# Reworking a minibinder against an Asp23/Gls24 family protein

The target is an Asp23/Gls24 family envelope stress response protein from Saccharopolyspora.

Target sequence: MSTPALMGEVARRADAVATAVAGCPLVAGLHGGRYGHIATYLPGRRVAGIRLTETGLDVHVVARFPASVAEVADQVRAAVTPYAGGLPVTVVIEDLELPGQHQLRDNQTQEC

Starting binder sequence: MSEEVKKFLEEFEYRPSPEAKKEMEKDIKKLRDNAPKYLEFLKEQVKEYIKSGFYIDDGEAVFDGTEVSRSVIAKHVLLLLYYLRLLQ

Backbone model:
Amino acid sequence: MSTPALMGEVARRADAVATAVAGCPLVAGLHGGRYGHIATYLPGRRVAGIRLTETGLDVHVVARFPASVAEVADQVRAAVTPYAGGLPVTVVIEDLELPGQHQLRDNQTQEC
Amino acid sequence: MSEEVKKFLEEFEYRPSPEAKKEMEKDIKKLRDNAPKYLEFLKEQVKEYIKSGFYIDDGEAVFDGTEVSRSVIAKHVLLLLYYLRLLQ
């Protein structure tokens, strides 16, 4: 993933995935993980919540309450599969947005 | 149902930080006024967790091929218990 052409393709796919997730009505937003570490890292920037590697596509989201986790995962998987290049897609639900919440909430805290 | 939920929580062994507990209490308060609507949703979501089982992978619980943060599962279960009055 170090050549300029490969990085350009990774950047395009990561951005397309982010746009696709933004269109999912059951999703409140992408989530960068408990420590802010889940991202696709690009020259000079990163796409938070999307980990696109040679082994798969991981998409970490904030789900809208009261959508079920199965519904959210199915919607996200369907939206991003075209950009996965035939690799496995993993949907990770990191947090919930409750009715009336602002999307700025970042759930950084609670693994025991 | 509520005994199954308590057993699930004991096996899940969720131990929130003080900050996480405070946030969850605020979330629960926001949802109090819609209890009948959300109770039925929460029953179905928690049944799905119990039916599917889980295992832990890198800090996440995996249910039926979807990964769900332990704090999300805990929010669903604790909201259900609150509405069933098991936390009072």

None of these binders has been made or assayed, and all structures and outcomes are computed predictions.

## Around target F65, V69 and L98

Our calculations indicate that Q45A/Y49A/R70I strongly disfavors complex formation relative to the starting design, our first incumbent. Binder Q45 and Y49, on helix 3, lie against target V69, and Q45 hydrogen-bonds to its backbone, while binder R70 has no lasting partner. Alanine probably removes that support, but the variant cannot be placed reliably on the target.

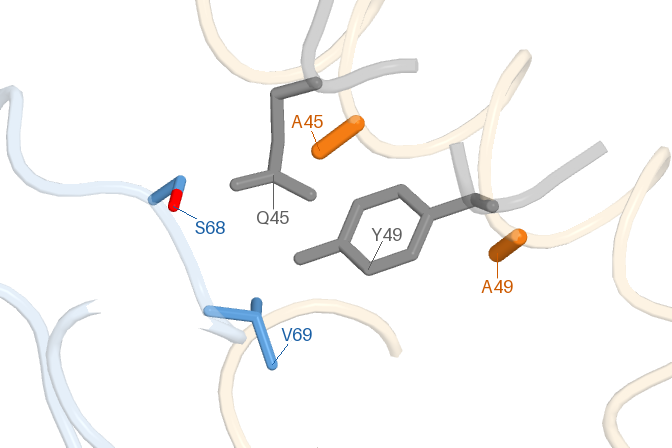
Q45A/Y49A beside target S68 and V69, with old side chains gray, new ones orange and target residues blue. Only one of the repeated predictions is pictured each time, with dashes for its possible hydrogen bonds; only those that persist from model to model count as bonds in the text.

On this prediction, E23A/V68S would make binding much weaker. Binder E23 has no regular contact, whereas V68, on strand 3, meets target V69. No dependable complex emerges, plausibly because a small polar serine is a poor substitute in a hydrophobic contact.

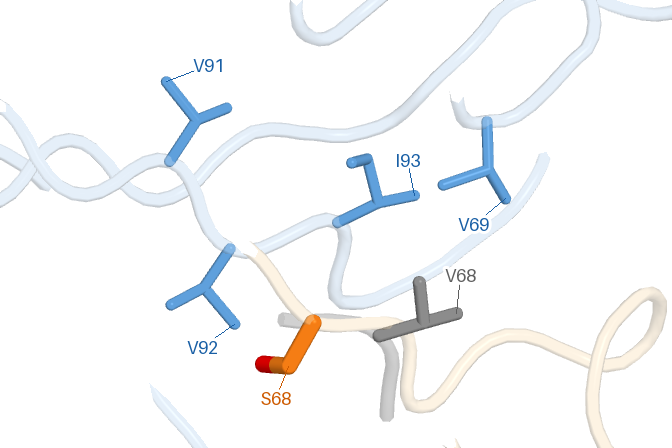
V68S with target V69, V91, V92 and I93.

The predicted interface of D27A/R70Q is about as good as the incumbent's, so neither change is kept. On binder helix 2, alanine touches target L98 as aspartate does, suggesting that the charge is dispensable. Binder position 70 remains uninvolved.

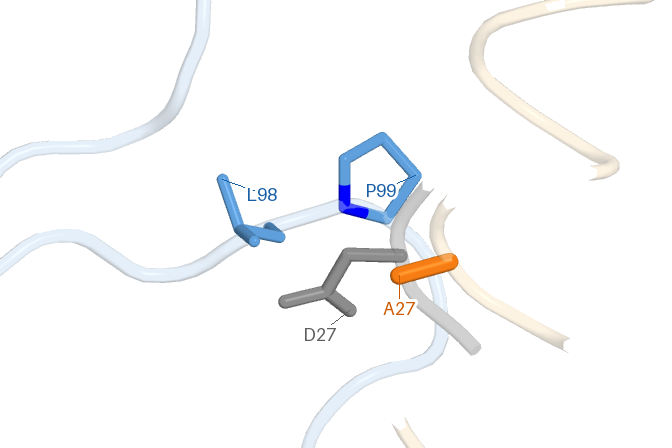
D27A near target L98 and P99, with the old binder overlaid on the new pose.

With F41L/V68Q installed, the binder is expected to be far inferior. Its F41 ring, on helix 3, spans the target loop from F65 to S68. Leucine may cover less of it, and glutamine puts a polar group where valine meets target V69. Without a trustworthy complex, the blame cannot be divided.

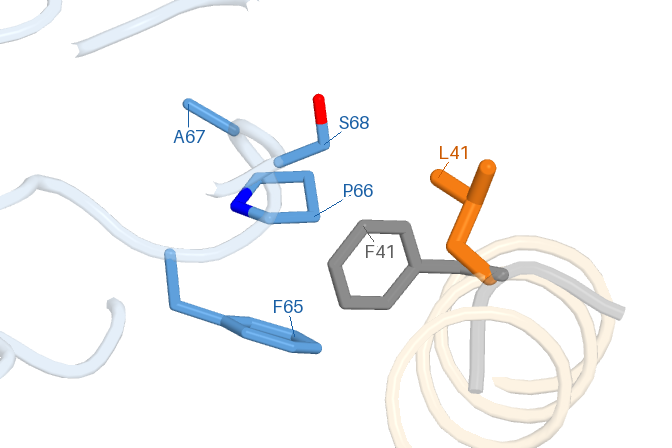
F41L against target F65, P66, A67 and S68.

For the L31V/F41M variant, the computed verdict is a severely impaired binder. Binder L31, on helix 2, touches target F65, L98 and P99, sharing F65 with binder F41. Both replacements stay hydrophobic, so shape may matter, although the variant's placement is too uncertain to show how.

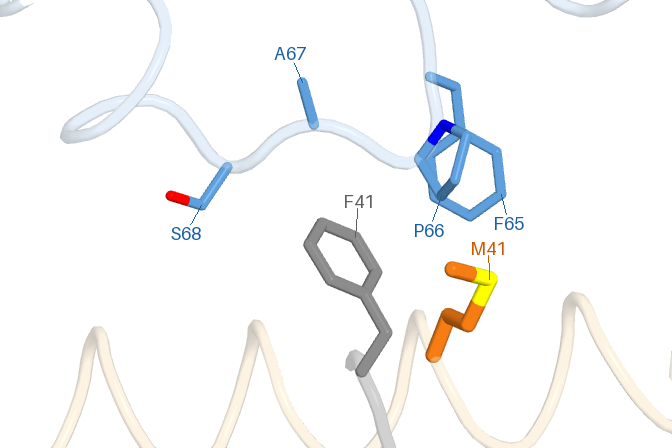
F41M beside the target loop from F65 to S68.

Carrying R15M/D27P/S71D, the binder is predicted to bind like the incumbent, which stays. Its P27 keeps target L98 and reaches Q101, while binder position 15 stays uninvolved and position 71 still only grazes target E94. Hydrogen bonds gained elsewhere bring no clear benefit.

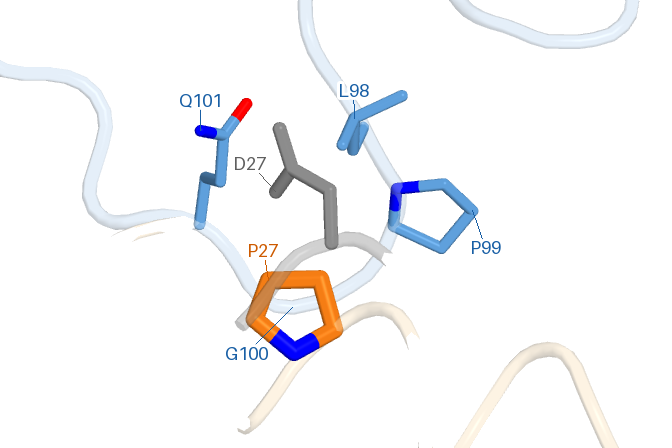
D27P with target L98 through Q101, the old binder superimposed on the new pose.

## The target strand and neighboring L96

Calculations indicate that E67L/H76M strongly disfavors the complex. Binder E67, on strand 3, pairs through its backbone with target V91 and I93, while H76, on helix 4, rests against target F65 and L96. Leucine could in principle keep the pairing, which casts some suspicion on H76M, but there is no reliable model to inspect.

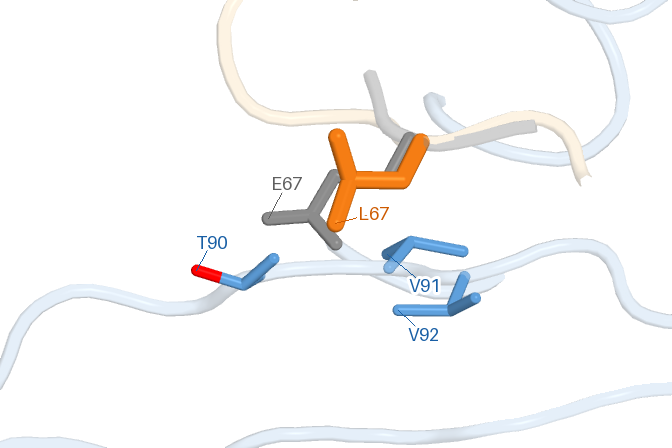
E67L alongside target T90, V91 and V92.

D27A/R70K/H76M would, on this prediction, make binding weaker. Binder M76 loses target F65 and only brushes L96, A27 leaves target L98, and K70 finds no partner. Since D27A was tolerated earlier, losing the histidine ring is the likelier cause.

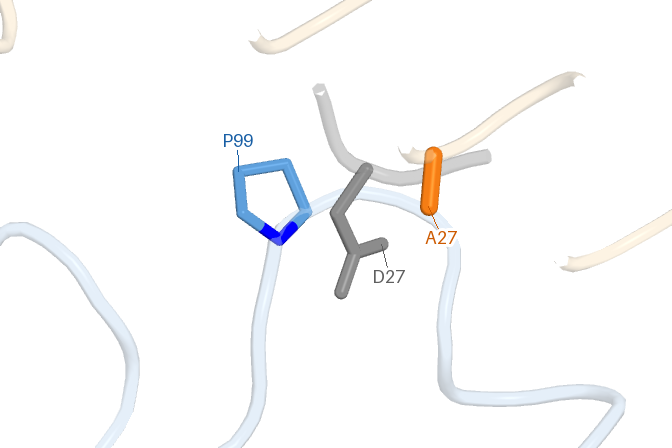
D27A near target P99, with the old binder overlaid on the new pose.

The modelled interface of L31E/Y38I/E67M is likely on a par with the incumbent's, and the changes are dropped. The binder shifts, its E31 loses the leucine's contacts, and I38 on helix 3 keeps target F65 but not P66. Binder M67 preserves the strand pairing, which uses backbone atoms.

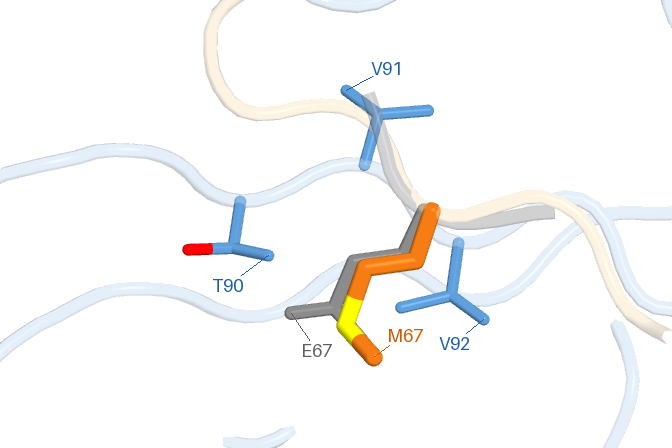
E67M beside target T90, V91 and V92.

With S17D/T66R/S69Y installed, the binder is predicted to be much inferior. Binder S17 lacks a steady partner, but T66 touches target A73, and S69 sits against target E94 while bonding to the I93 backbone. Arginine and tyrosine may crowd these sites, though no convincing complex is available to confirm it.

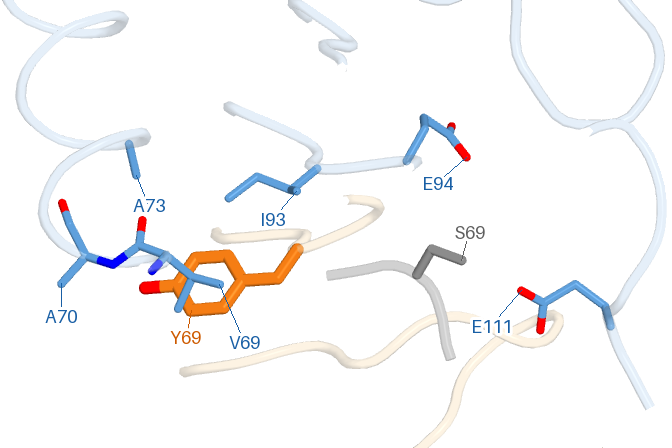
S69Y near target A73, I93 and E94, with the variant overlaid on the earlier design's pose.

The L31N/V72I variant is computed to be an impaired binder. Its polar N31 gives up target F65 and L98 and only skims P99 and G100. On binder helix 4, I72 keeps target D95 and L96 but exchanges I93 for E94. Either change could be responsible.

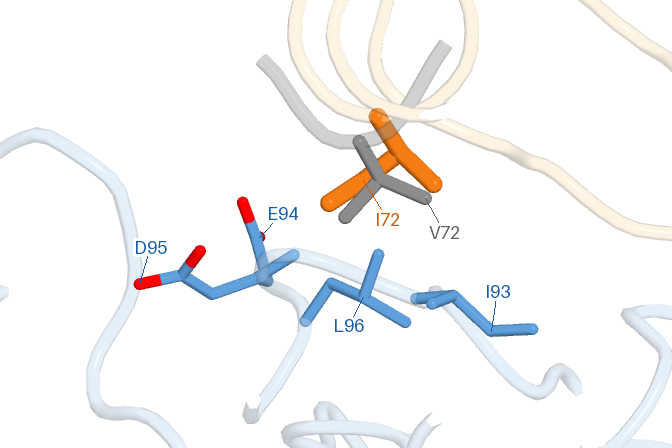
V72I with target I93, E94, D95 and L96.

## Around target V92 and E94

Carrying E60Y/S69N, the binder is predicted to bind better, and it becomes the incumbent. Binder E60, on strand 2, holds a negative charge near target E94, whereas tyrosine hydrogen-bonds to that glutamate and lies against it and V92. Binder N69 retains the backbone bond to target I93 and adds its own hydrogen bond to E94. Neutral donors plausibly suit this acidic spot, though neither change is tested alone.

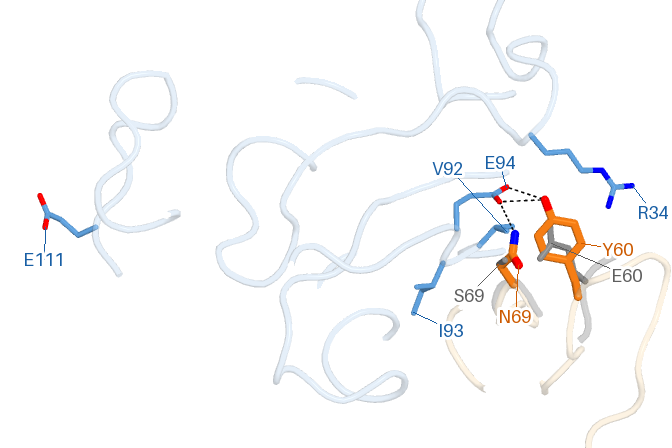
E60Y/S69N among target R34, V92, I93 and E94.

Our calculations find E67Y/H76M roughly neutral toward complex formation, so it is not adopted. Binder Y67 keeps the glutamate's strand pairing and its contacts with target T90 and V92, while M76 again loses target F65. A gain may offset a loss, or both effects may be small.

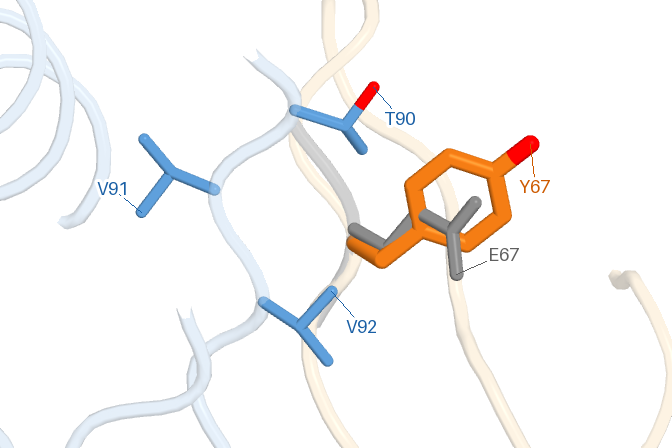
E67Y alongside target T90, V91 and V92.

## The target's F65 loop and T90–V92 surface

On this prediction, F41K/Y49L would make binding far weaker. The binder shifts as K41 trades the ring's loop contacts for a salt bridge to target E71. Binder L49 and Q45 both lose hold of target V69, and the new charge pair apparently cannot compensate.

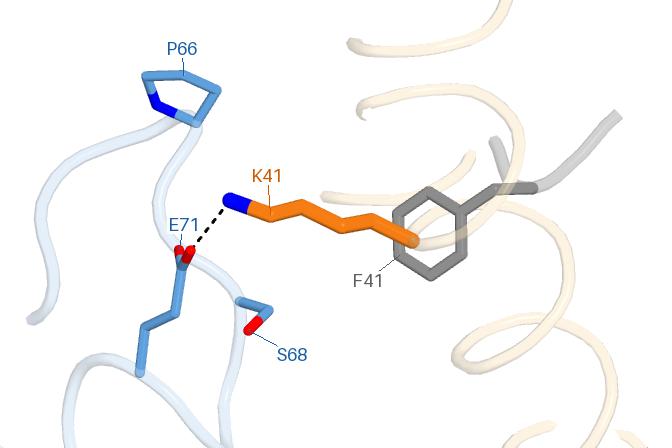
F41K with target P66, S68 and E71, the old binder superimposed on the new pose.

The predicted interface of E67K/V72I about matches the incumbent's, which stays. Binder K67 maintains strand pairing despite the reversed charge, and I72 keeps the valine's partners, target I93, D95 and L96. This hints that L31N caused the earlier setback with V72I, although the background now differs.

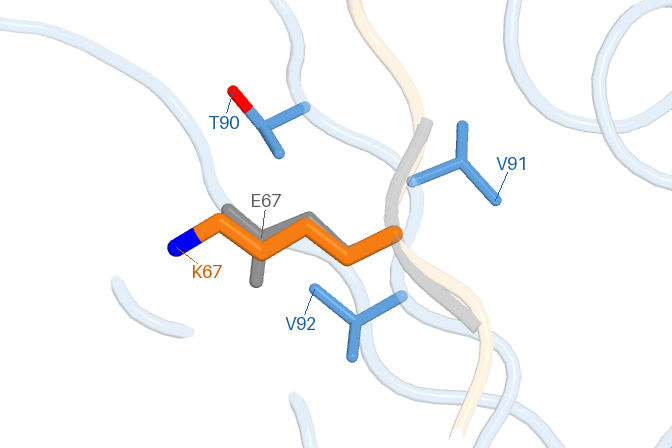
E67K beside target T90, V91 and V92.

With L31A/F41K installed, the binder is expected to be about equivalent, and the incumbent stands. Binder A31 loses its contacts, while K41 touches target P66 and again pairs with E71. Binder L79 and Y83 pick up target L98 and F65, respectively, perhaps compensating. F41 is thus replaceable in some settings, which points toward Y49L in the earlier F41K/Y49L loss.

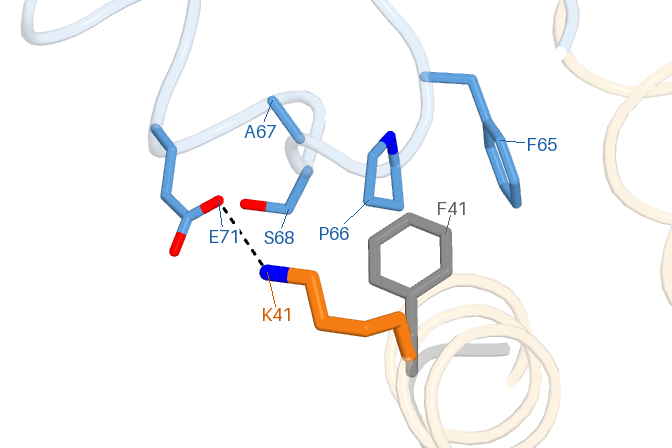
F41K beside target F65 through S68 and E71.

For K30I/Y38M/E67Y, the predicted verdict is an improved binder, and all three changes enter the incumbent. On binder helix 2, I30 reaches target L104, where lysine has no steady contact. Binder M38 keeps target F65 and P66, and Y67 keeps T90, V92 and the strand pairing. Binder Y60 also engages target R34. Added hydrophobic contact may explain the gain, but no single change can be credited.

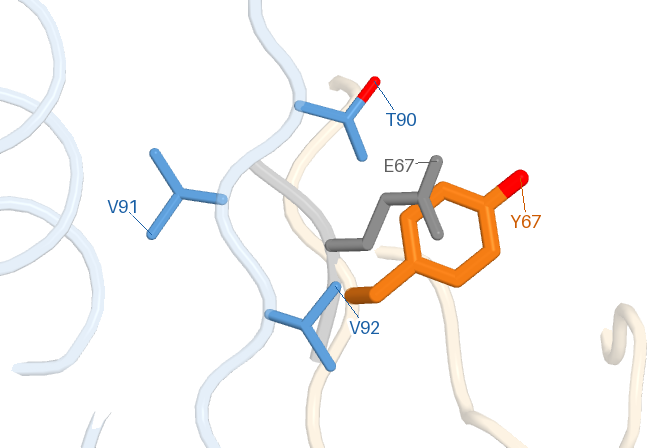
E67Y against target T90, V91 and V92.

## Between target F65, L96 and P99

Carrying S52A/Y55D/H76M, the binder is predicted to bind far worse than the incumbent. Its positions 52 and 55 have no steady target contact before or after. Binder M76 keeps target L96 but loses F65, and binder Q45 loses its hydrogen bond to target V69. These losses may contribute, as might an effect of Y55D on the binder's own fold.

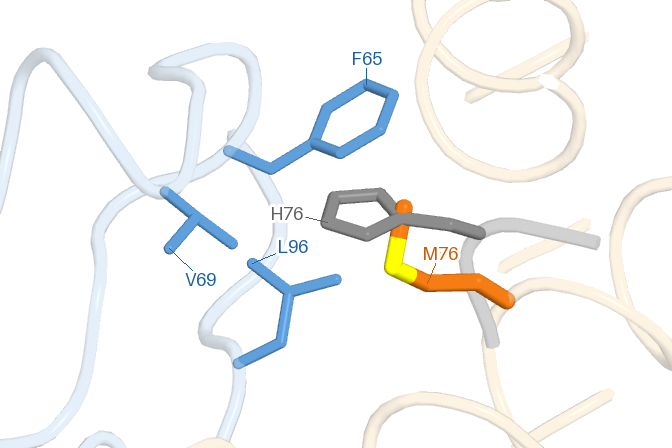
H76M with target F65, V69 and L96.

Our calculations indicate that E23N/L31Y disfavors complex formation. Binder position 23 remains uninvolved, and Y31 touches target F65 and P99 just as leucine does. Binder Y60 loses a hydrogen bond to target R34 while T66 gains one to target R77, so the contacts do not clearly explain the decline.

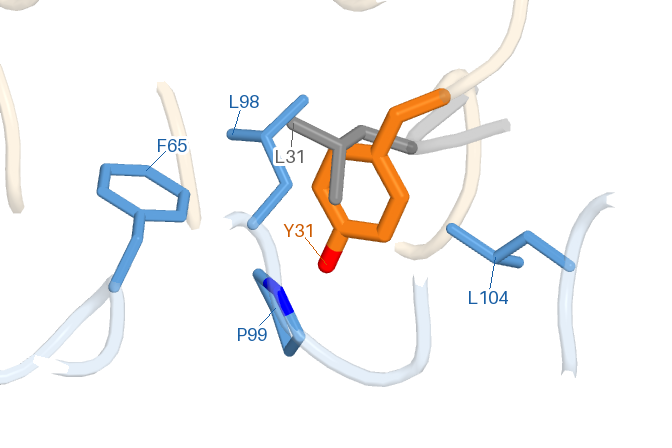
L31Y near target F65, L98, P99 and L104, with the old binder overlaid on the new pose.

## The whole interface

The best design carries K30I/Y38M/E60Y/E67Y/S69N. Its interface is modelled with confidence, and it is predicted to bind far better than the starting design.

Final binder sequence: MSEEVKKFLEEFEYRPSPEAKKEMEKDIKILRDNAPKMLEFLKEQVKEYIKSGFYIDDGYAVFDGTYVNRSVIAKHVLLLLYYLRLLQ

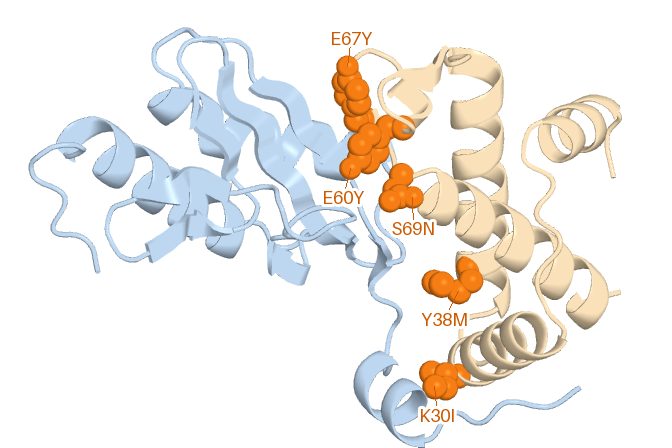
The final complex, with the target pale blue, the binder pale orange and the changed side chains as orange spheres.

The predictions favor a binder that pairs with the target strand at V91 and I93 and surrounds that pairing with hydrophobic contacts. Binder positions 67 and 69 supply the backbone bonds, and position 67 accepts glutamate, methionine, lysine or tyrosine. Near target E94, they favor neutral hydrogen-bond donors, as in the binder's Y60 and N69 together. Binder I30, reaching target L104, is favored in combination with M38 and Y67.

Around target V69, the predictions favor keeping binder Q45 for its hydrogen bond, aromatic Y49 and hydrophobic V68. Every variant altering one of them fares far worse, though always alongside other changes. Target F65 is covered by binder L31, M38, F41, L42, H76 and L79, a mostly nonpolar set in which positions 31 and 41 tolerate replacement only in some combinations. Binder V72 adds nonpolar contact at target I93 and L96, and binder K75 supplies a positive partner for target D95.

The predictions argue against polar residues at binder position 68, smaller ones at 49 and the bulky T66R/S69Y pair. They also caution against methionine at binder position 76, which loses target F65 wherever a complex can be modelled and never appears in an improved variant.